Interviewer: This site on caspase-3 mixes exposed strand backbone, greasy side chains and scattered charges, and a 68-residue minibinder has to accommodate them all.

The target sequence is: LENTENGICKTTEEMDWNSSKSEASDPYRYKMDYPCIGTCVVINNKNFHQKTGMGTRNGTDVDAASVANTFKKLGYKVKILNDQTVAQMKKLLLDASKEDHKKNASFVCVMLSHGDEGVIYGTDGCEKFDTLVQCFKGNHCKGLVGKPKLFFIQVSSLWQSTAPGSYRRCVRCWSATVGSWI

The starting binder is: MKHKLIIENPPYKELEEKYGLKDGFLVIDERNFKSKNRKIVLEIINSLPEPLREIAKKFLKKHFGKIE

Backbone model:
Amino acid sequence: LENTENGICKTTEEMDWNSSKSEASDPYRYKMDYPCIGTCVVINNKNFHQKTGMGTRNGTDVDAASVANTFKKLGYKVKILNDQTVAQMKKLLLDASKEDHKKNASFVCVMLSHGDEGVIYGTDGCEKFDTLVQCFKGNHCKGLVGKPKLFFIQVSSLWQSTAPGSYRRCVRCWSATVGSWI
Amino acid sequence: MKHKLIIENPPYKELEEKYGLKDGFLVIDERNFKSKNRKIVLEIINSLPEPLREIAKKFLKKHFGKIE
């Protein structure tokens, strides 16, 4: 219980990657000398309810695995959550914001889904990005105040199925980048 | 396919005032990155600590093209 969050993050092996040296890159503008580099939440939505009209996002599992591996190698505690409804996305982000971040240096969230300008789909509908991340803004998440919070967003757009000129390319999943997301 | 990198970064109060950032969030998408605002985006990316700076740069390079 106690070593699921802090013990893992502070294991000598994972933090000692810095002591292999040429990287005194931890002492920077932000304080990165916390015991844990942080949590990385990956929302991986592949299958969508019929009512949304959104198709399966083939290739997204490869992208999710690639991004998860990337952040694991950096020392992040990675959590992958598949096929989340809007309510589930709201809850998992709220829960992540309420975790004890005192010992975390940063926070990362990767969202792989359908979406449009300012909007992200859950499996059952969509929601404003601003609404989803409100719980991380400022003093709403005191444990992450002053710490970098990065949200990487990859969406295939609903507008492309109705937009004449470019709809085919926007409908495609990240299948063209098989093997590596970053 | 559309990609965005969003950075919430409270230590950027001076940059928020200088560049009119909304709610402390910098939204980086292809349109924003290929516009007059590219210099601002890169300045904020360069203020990130490693390894986040390198990861952010790789993301921009892969999805938005060359970072100068």
């Amino acid at each position: 219980l106690e070593n699921t969050e802090n013990g893992i993050c502070k294991t000598t092996e994972e933090m000692d990657w810095n002591s292999s040296k040429s990287e005194a890159s931890d002492p920077y503008r932000y304080k990165m000398d916390y015991p844990c580099i942080g949590t990385c939440v990956v929302i991986n939505n592949k299958n969508f309810h019929q009512k949304t009209g959104m198709g399966t996002r083939n290739g997204t599992d490869v992208d999710a695995a690639s991004v998860a591996n990337t952040f694991k190698k950096l020392g992040y505690k990675v959590k992958i959550l598949n096929d989340q409804t809007v309510a589930q996305m709201k809850k998992l982000l709220l829960d992540a914001s309420k975790e004890d971040h005192k010992k975390n240096a940063s926070f990362v969230c990767v969202m792989l889904s359908h979406g449009d300008e300012g909007v992200i789909y859950g499996t059952d509908g969509c929601e404003k990005f601003d609404t989803l991340v409100q719980c991380f803004k400022g003093n709403h998440c005191k444990g992450l105040v002053g710490k970098p919070k990065l949200f990487f967003i990859q969406v295939s757009s609903l507008w492309q199925s109705t937009a004449p000129g470019s709809y085919r390319r926007c409908v495609r999943c990240w299948s063209a980048t098989v093997g590596s997301w970053i | 396919m559309k990609h965005k990198l969003i950075i919430e970064n409270p230590p950027y109060k001076e940059l928020e005032e200088k560049y009119g950032l909304k709610d402390g969030f910098l939204v980086i998408d292809e349109r924003n990155f290929k516009s007059k605002n590219r210099k601002i985006v890169l300045e904020i990316i360069n203020s990130l600590p490693e390894p986040l700076r390198e990861i952010a740069k790789k993301f921009l390079k892969k999805h938005f093209g060359k970072i100068e």

How does the binder sit?

Designer: Its first strand pairs with the target's strand from K149 to V155, while its fourth helix lies against the target's F71, L74 and F152. All structures and binding effects here are computed estimates, untested by experiment.

Interviewer: How does the first replacement, H3F, alter the way the binder recognises the target?

Designer: Predicted recognition improves. The binder's H3, on the pairing strand, packs against the target's Q154 and hydrogen bonds to it. Phenylalanine gives up that bond but keeps the packing and reaches the target's W181, an aromatic contact that plausibly explains the gain. H3F is carried forward.

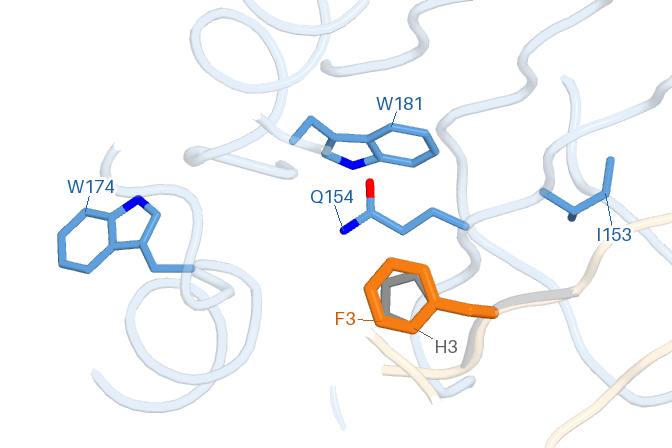
H3F with the target's Q154 and W181, showing the old side chain in gray, the new one in orange and target residues in blue. Dashes in these pictures mark polar contacts in a single prediction; the text goes by what most predictions agree on, which may be fewer bonds.

Interviewer: Should I expect I55P to boost binding?

Designer: No, expect a steep decline. The binder's I55, in the fourth helix, rests on the target's F71, L74 and F152. Proline loses F152, and the whole pose shifts. Lacking a backbone amide hydrogen, it probably disrupts the helix.

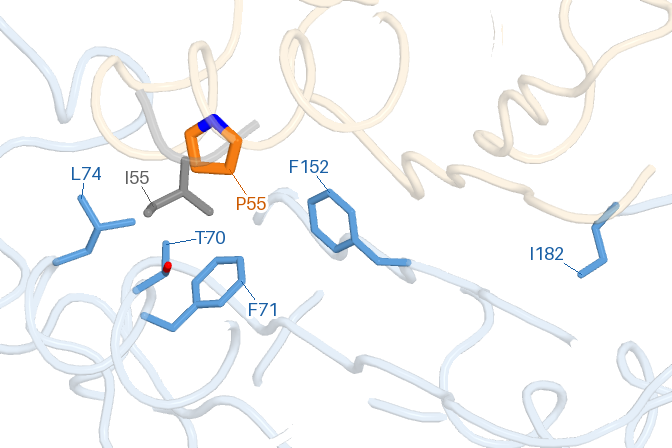
I55P with the target's F71, L74 and F152.

Interviewer: I need a binder at least as good as the best design so far. Does E8M clear that bar?

Designer: Yes, it is predicted to surpass it. The binder's E8, at the end of the first strand, forms a salt bridge with the target's K149. Methionine retains the backbone hydrogen bond and packing there, and adds the target's V133, F136, K137 and F151. Covering this largely nonpolar patch seems worth more than the charge pair. The best design so far is now H3F+E8M.

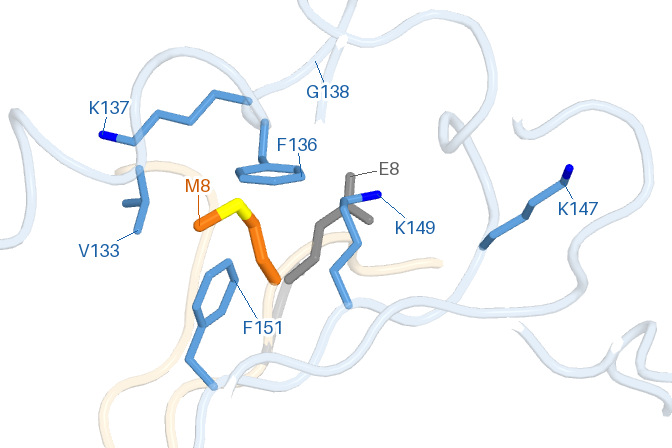
E8M with the target's V133, F136, K137, K149 and F151.

Interviewer: Does K2Y lose or gain affinity?

Designer: It loses predicted affinity. Both residues bond through the backbone to the target's V155, and tyrosine also packs against it. However, the binder's F3 loses the target's W181, and the binder's K62 loses its hydrogen bonds to the target's V178 and S180 backbone. The ring may unsettle this end of the interface.

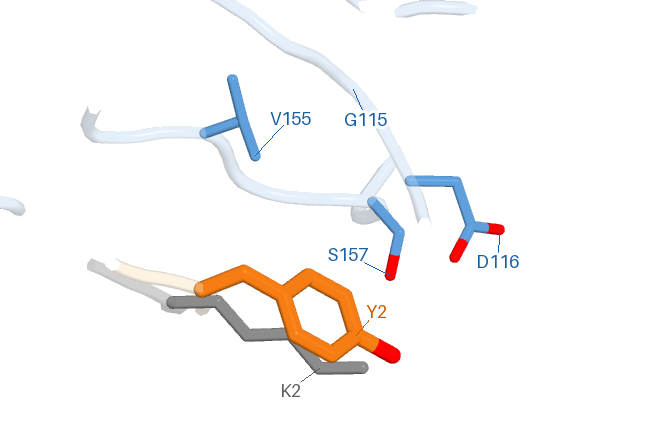
K2Y with the target's D116 and V155.

Interviewer: Is L60V predicted to improve on the best design so far?

Designer: No, they are roughly equal. Neither side chain at this fourth-helix position makes lasting contact with the target, which may be why shortening it matters so little. The binder keeps L60.

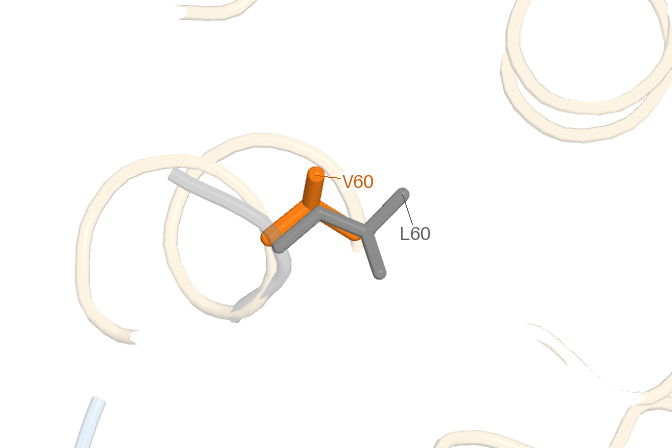
L60V, with no target residue close enough to be drawn.

Interviewer: Does Y12H improve binding, or is it a liability?

Designer: Neither; it is neutral in the prediction. The binder's Y12, in the loop after the first strand, only grazes the target's Y30. Histidine packs against the target's P27 and Y28 and hydrogen bonds to their backbone. Such exposed bonds may merely substitute for bonds to water, and Y12 stays.

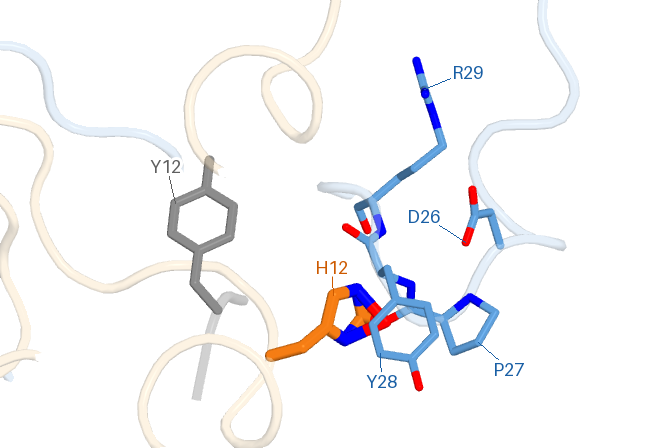
Y12H with the target's P27 and Y28, the old binder laid onto the new pose.

Interviewer: What does P11K do to recognition of the target?

Designer: Predicted recognition is unchanged. Proline in that same binder loop leans on the target's Y30, whereas lysine finds no stable partner. The lost contact appears to contribute little, and the replacement is set aside.

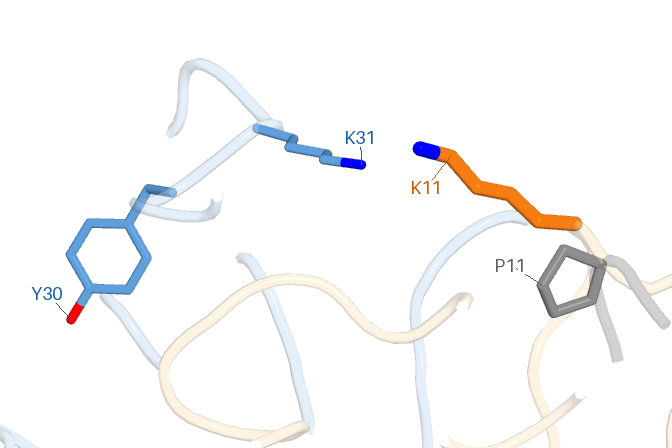
P11K with the target's Y30 and K31.

Interviewer: Should I expect a boost from F3S?

Designer: No, a decline is likely. The binder's F3 lies against the target's Q154 and W181, but serine only brushes I153 and Q154. It is presumably too short to reach the tryptophan, which supports the case for a large ring here.

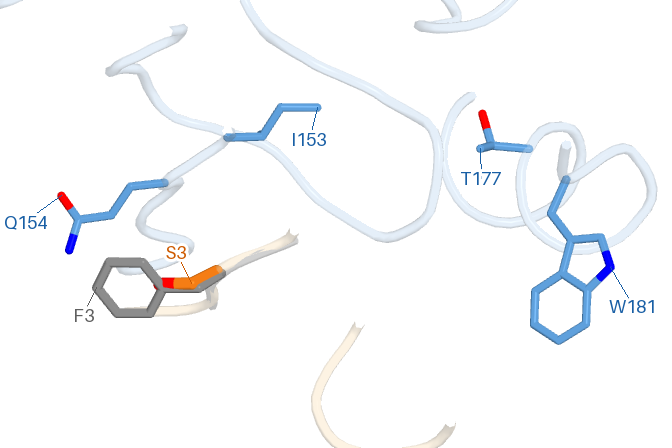
F3S with the target's I153, Q154 and W181.

Interviewer: Does I7L at least match the best design so far?

Designer: No, it is predicted to fall short. The binder's I7 has only glancing contact with the target's K149 and L150, and leucine packs more fully against L150, so the contacts don't explain the loss. Possibly isoleucine, branched next to the backbone, supports the strand better.

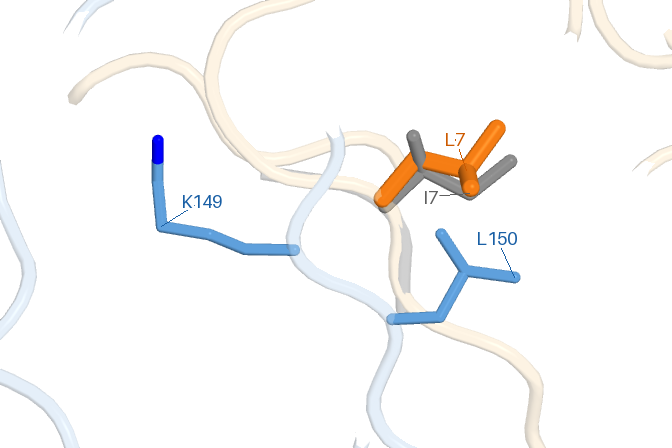
I7L with the target's K149 and L150.

Interviewer: Does the M8I step gain or lose affinity?

Designer: The prediction shows neither gain nor loss. Isoleucine touches the same target residues as methionine, V133, F136, K137, K149 and F151, and preserves the backbone bond. The patch seems to favor nonpolar bulk without insisting on one shape. M8 is retained.

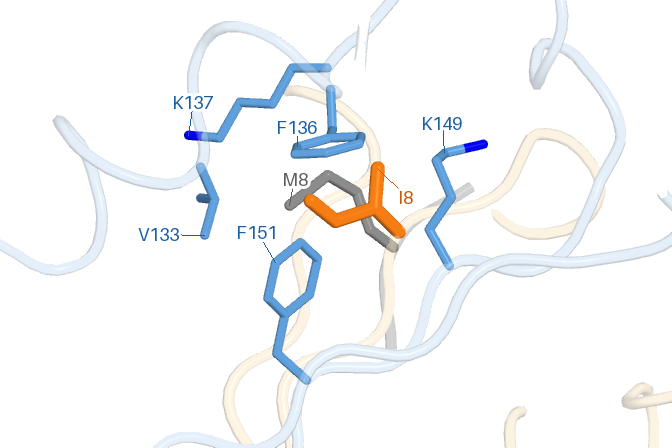
M8I with the target's V133, F136, K137, K149 and F151.

Interviewer: Is L48K predicted to be an improvement?

Designer: No, it is a large step backward. The binder's L48, in the loop before the fourth helix, packs against the target's L150. Lysine abandons it to lie against the target's Y30 and form a hydrogen bond there. That probably compensates poorly for breaking a hydrophobic contact and bringing a charge near a greasy surface.

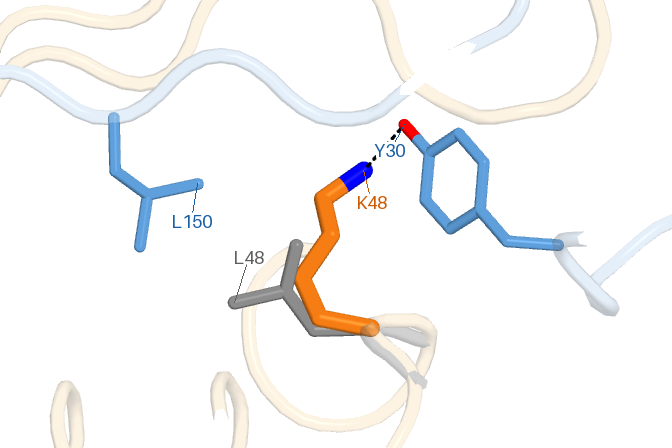
L48K with the target's Y30 and L150.

Interviewer: Is I55V a help or a liability?

Designer: Neither; its computed effect is neutral. Valine loses the target's L74 but still meets F71, F152 and I182. Unlike proline, it keeps both the F152 contact and a normal backbone, which may be why it is tolerated. The binder keeps I55.

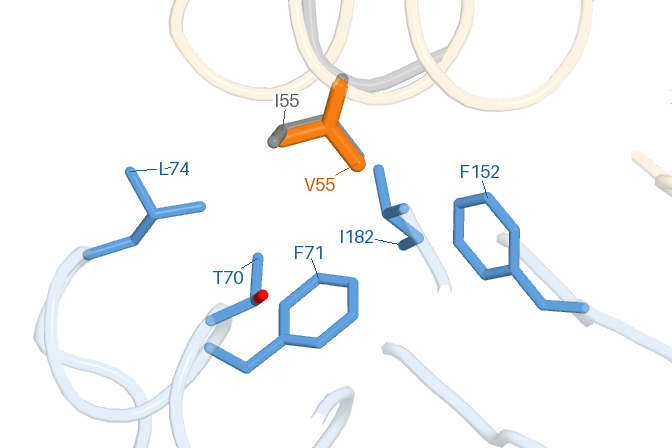
I55V with the target's F71, L74, F152 and I182.

Interviewer: How does I6W alter recognition?

Designer: Predicted recognition worsens sharply. The binder's I6, midway along the pairing strand, nestles against the target's F129, F151 and I153. Tryptophan keeps the phenylalanines and the backbone bond to F151 but loses I153. Farther away, the binder's F3 and K62 lose their hold on the target's C-terminal stretch. I infer that the ring is too bulky to let the binder seat properly.

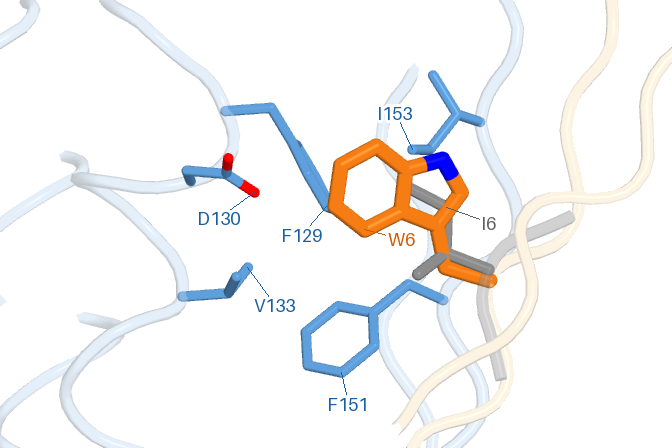
I6W with the target's F129, F151 and I153.

Interviewer: Is K4Y likely to boost binding?

Designer: No, expect no change. The binder's K4 forms a salt bridge with the target's E117. Tyrosine exchanges that for packing against the target's F129 and I153, while the backbone bond to I153 persists. The trade looks about even, so K4 stays.

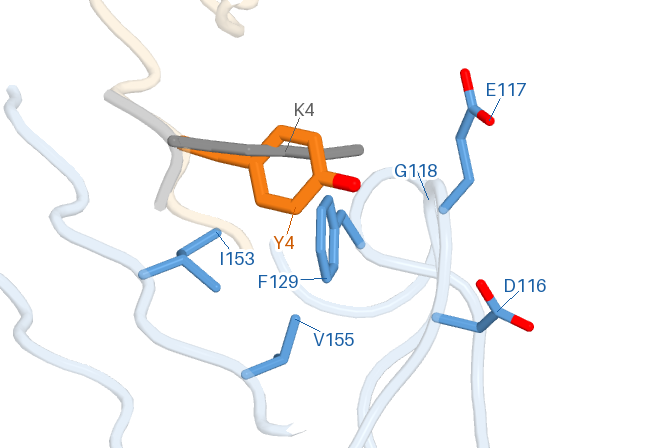
K4Y with the target's E117, F129 and I153.

Interviewer: Does Y12S clear the bar set by the best design so far?

Designer: Yes, it is predicted to match it, though it is not adopted. A light touch on the target's Y30 becomes a light touch on its Y28. With tyrosine, histidine and serine all comparable, this loop position seems to carry little of the interface.

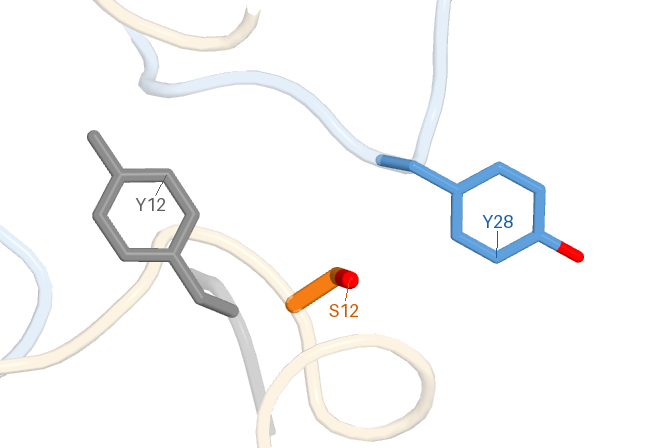
Y12S with the target's Y28, the old binder laid onto the new pose.

Interviewer: Does affinity rise or fall with F3Y?

Designer: Neither, according to the prediction. Tyrosine preserves the packing against the target's Q154 and W181 and adds a hydrogen bond to Q154. The ring's reach to W181 appears to matter more than that bond, which the original histidine also makes. F3 remains.

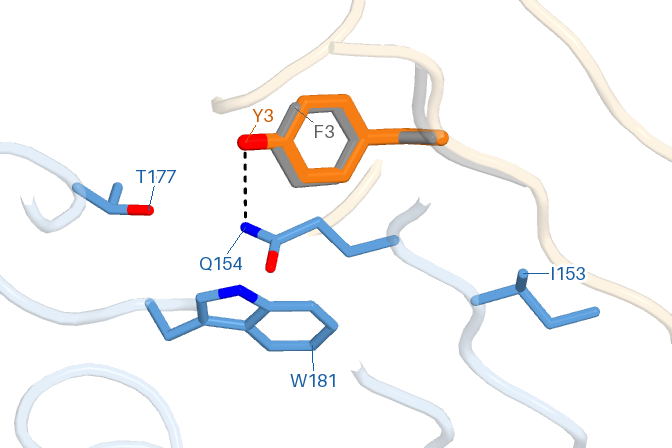
F3Y with the target's Q154 and W181.

Interviewer: Is K2R predicted to be an improvement on the best design so far?

Designer: No, it comes out roughly equal. Arginine keeps the backbone bond to the target's V155 and adds a salt bridge with its D116, perhaps too exposed to help. Like lysine, it is flexible and basic, and it avoids the contact losses seen with tyrosine.

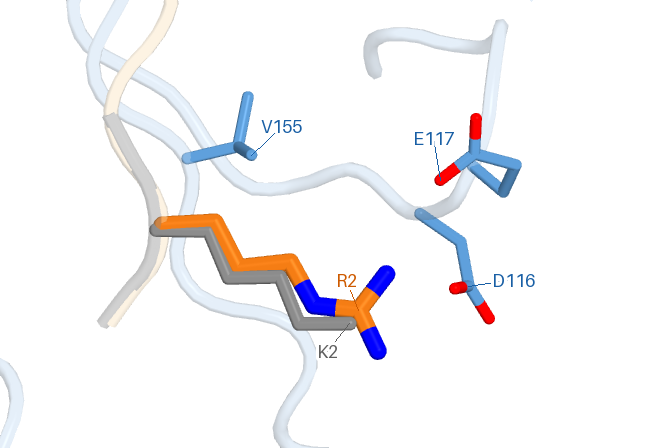
K2R with the target's D116 and V155.

Interviewer: Which design is best overall?

Designer: H3F+E8M, which is predicted to bind far better than the start, with a confidently modelled interface.

Its sequence is: MKFKLIIMNPPYKELEEKYGLKDGFLVIDERNFKSKNRKIVLEIINSLPEPLREIAKKFLKKHFGKIE

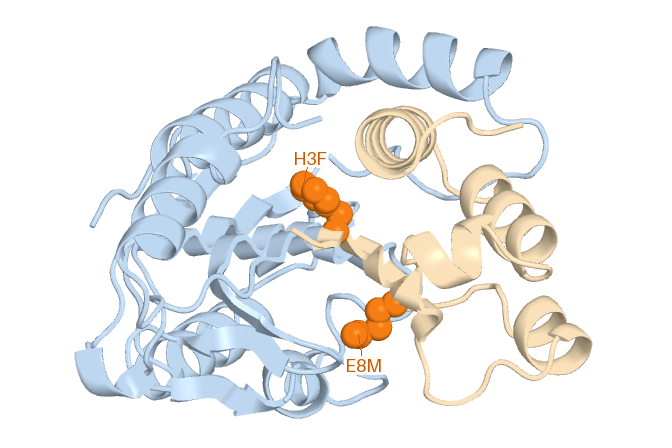
The whole final complex, with the target in pale blue, the binder in pale orange and the side chains that differ from the start as orange spheres.

Interviewer: What does this target want from a binder?

Designer: The predictions favor a strand whose positions 2, 4, 6 and 8 pair with the target's backbone, supported by well-fitted hydrophobic side chains. On the binder, that means phenylalanine or tyrosine at 3 to reach the target's W181, isoleucine at 6 and 7, and methionine or isoleucine at 8 for the patch around the target's F136 and F151. Beyond the strand, they favor leucine at 48 against the target's L150, and isoleucine or valine at 55 against its F71 and F152.

Binder position 2 suits lysine or arginine, position 4 accepts lysine or tyrosine, and positions 11, 12 and 60 tolerate the replacements tried. Extra hydrogen bonds and salt bridges at the margins bring no predicted gain. The predictions disfavor tyrosine at 2, serine at 3 and leucine at 7, and most strongly a bulky tryptophan at 6, a charged lysine at 48 and a helix-breaking proline at 55.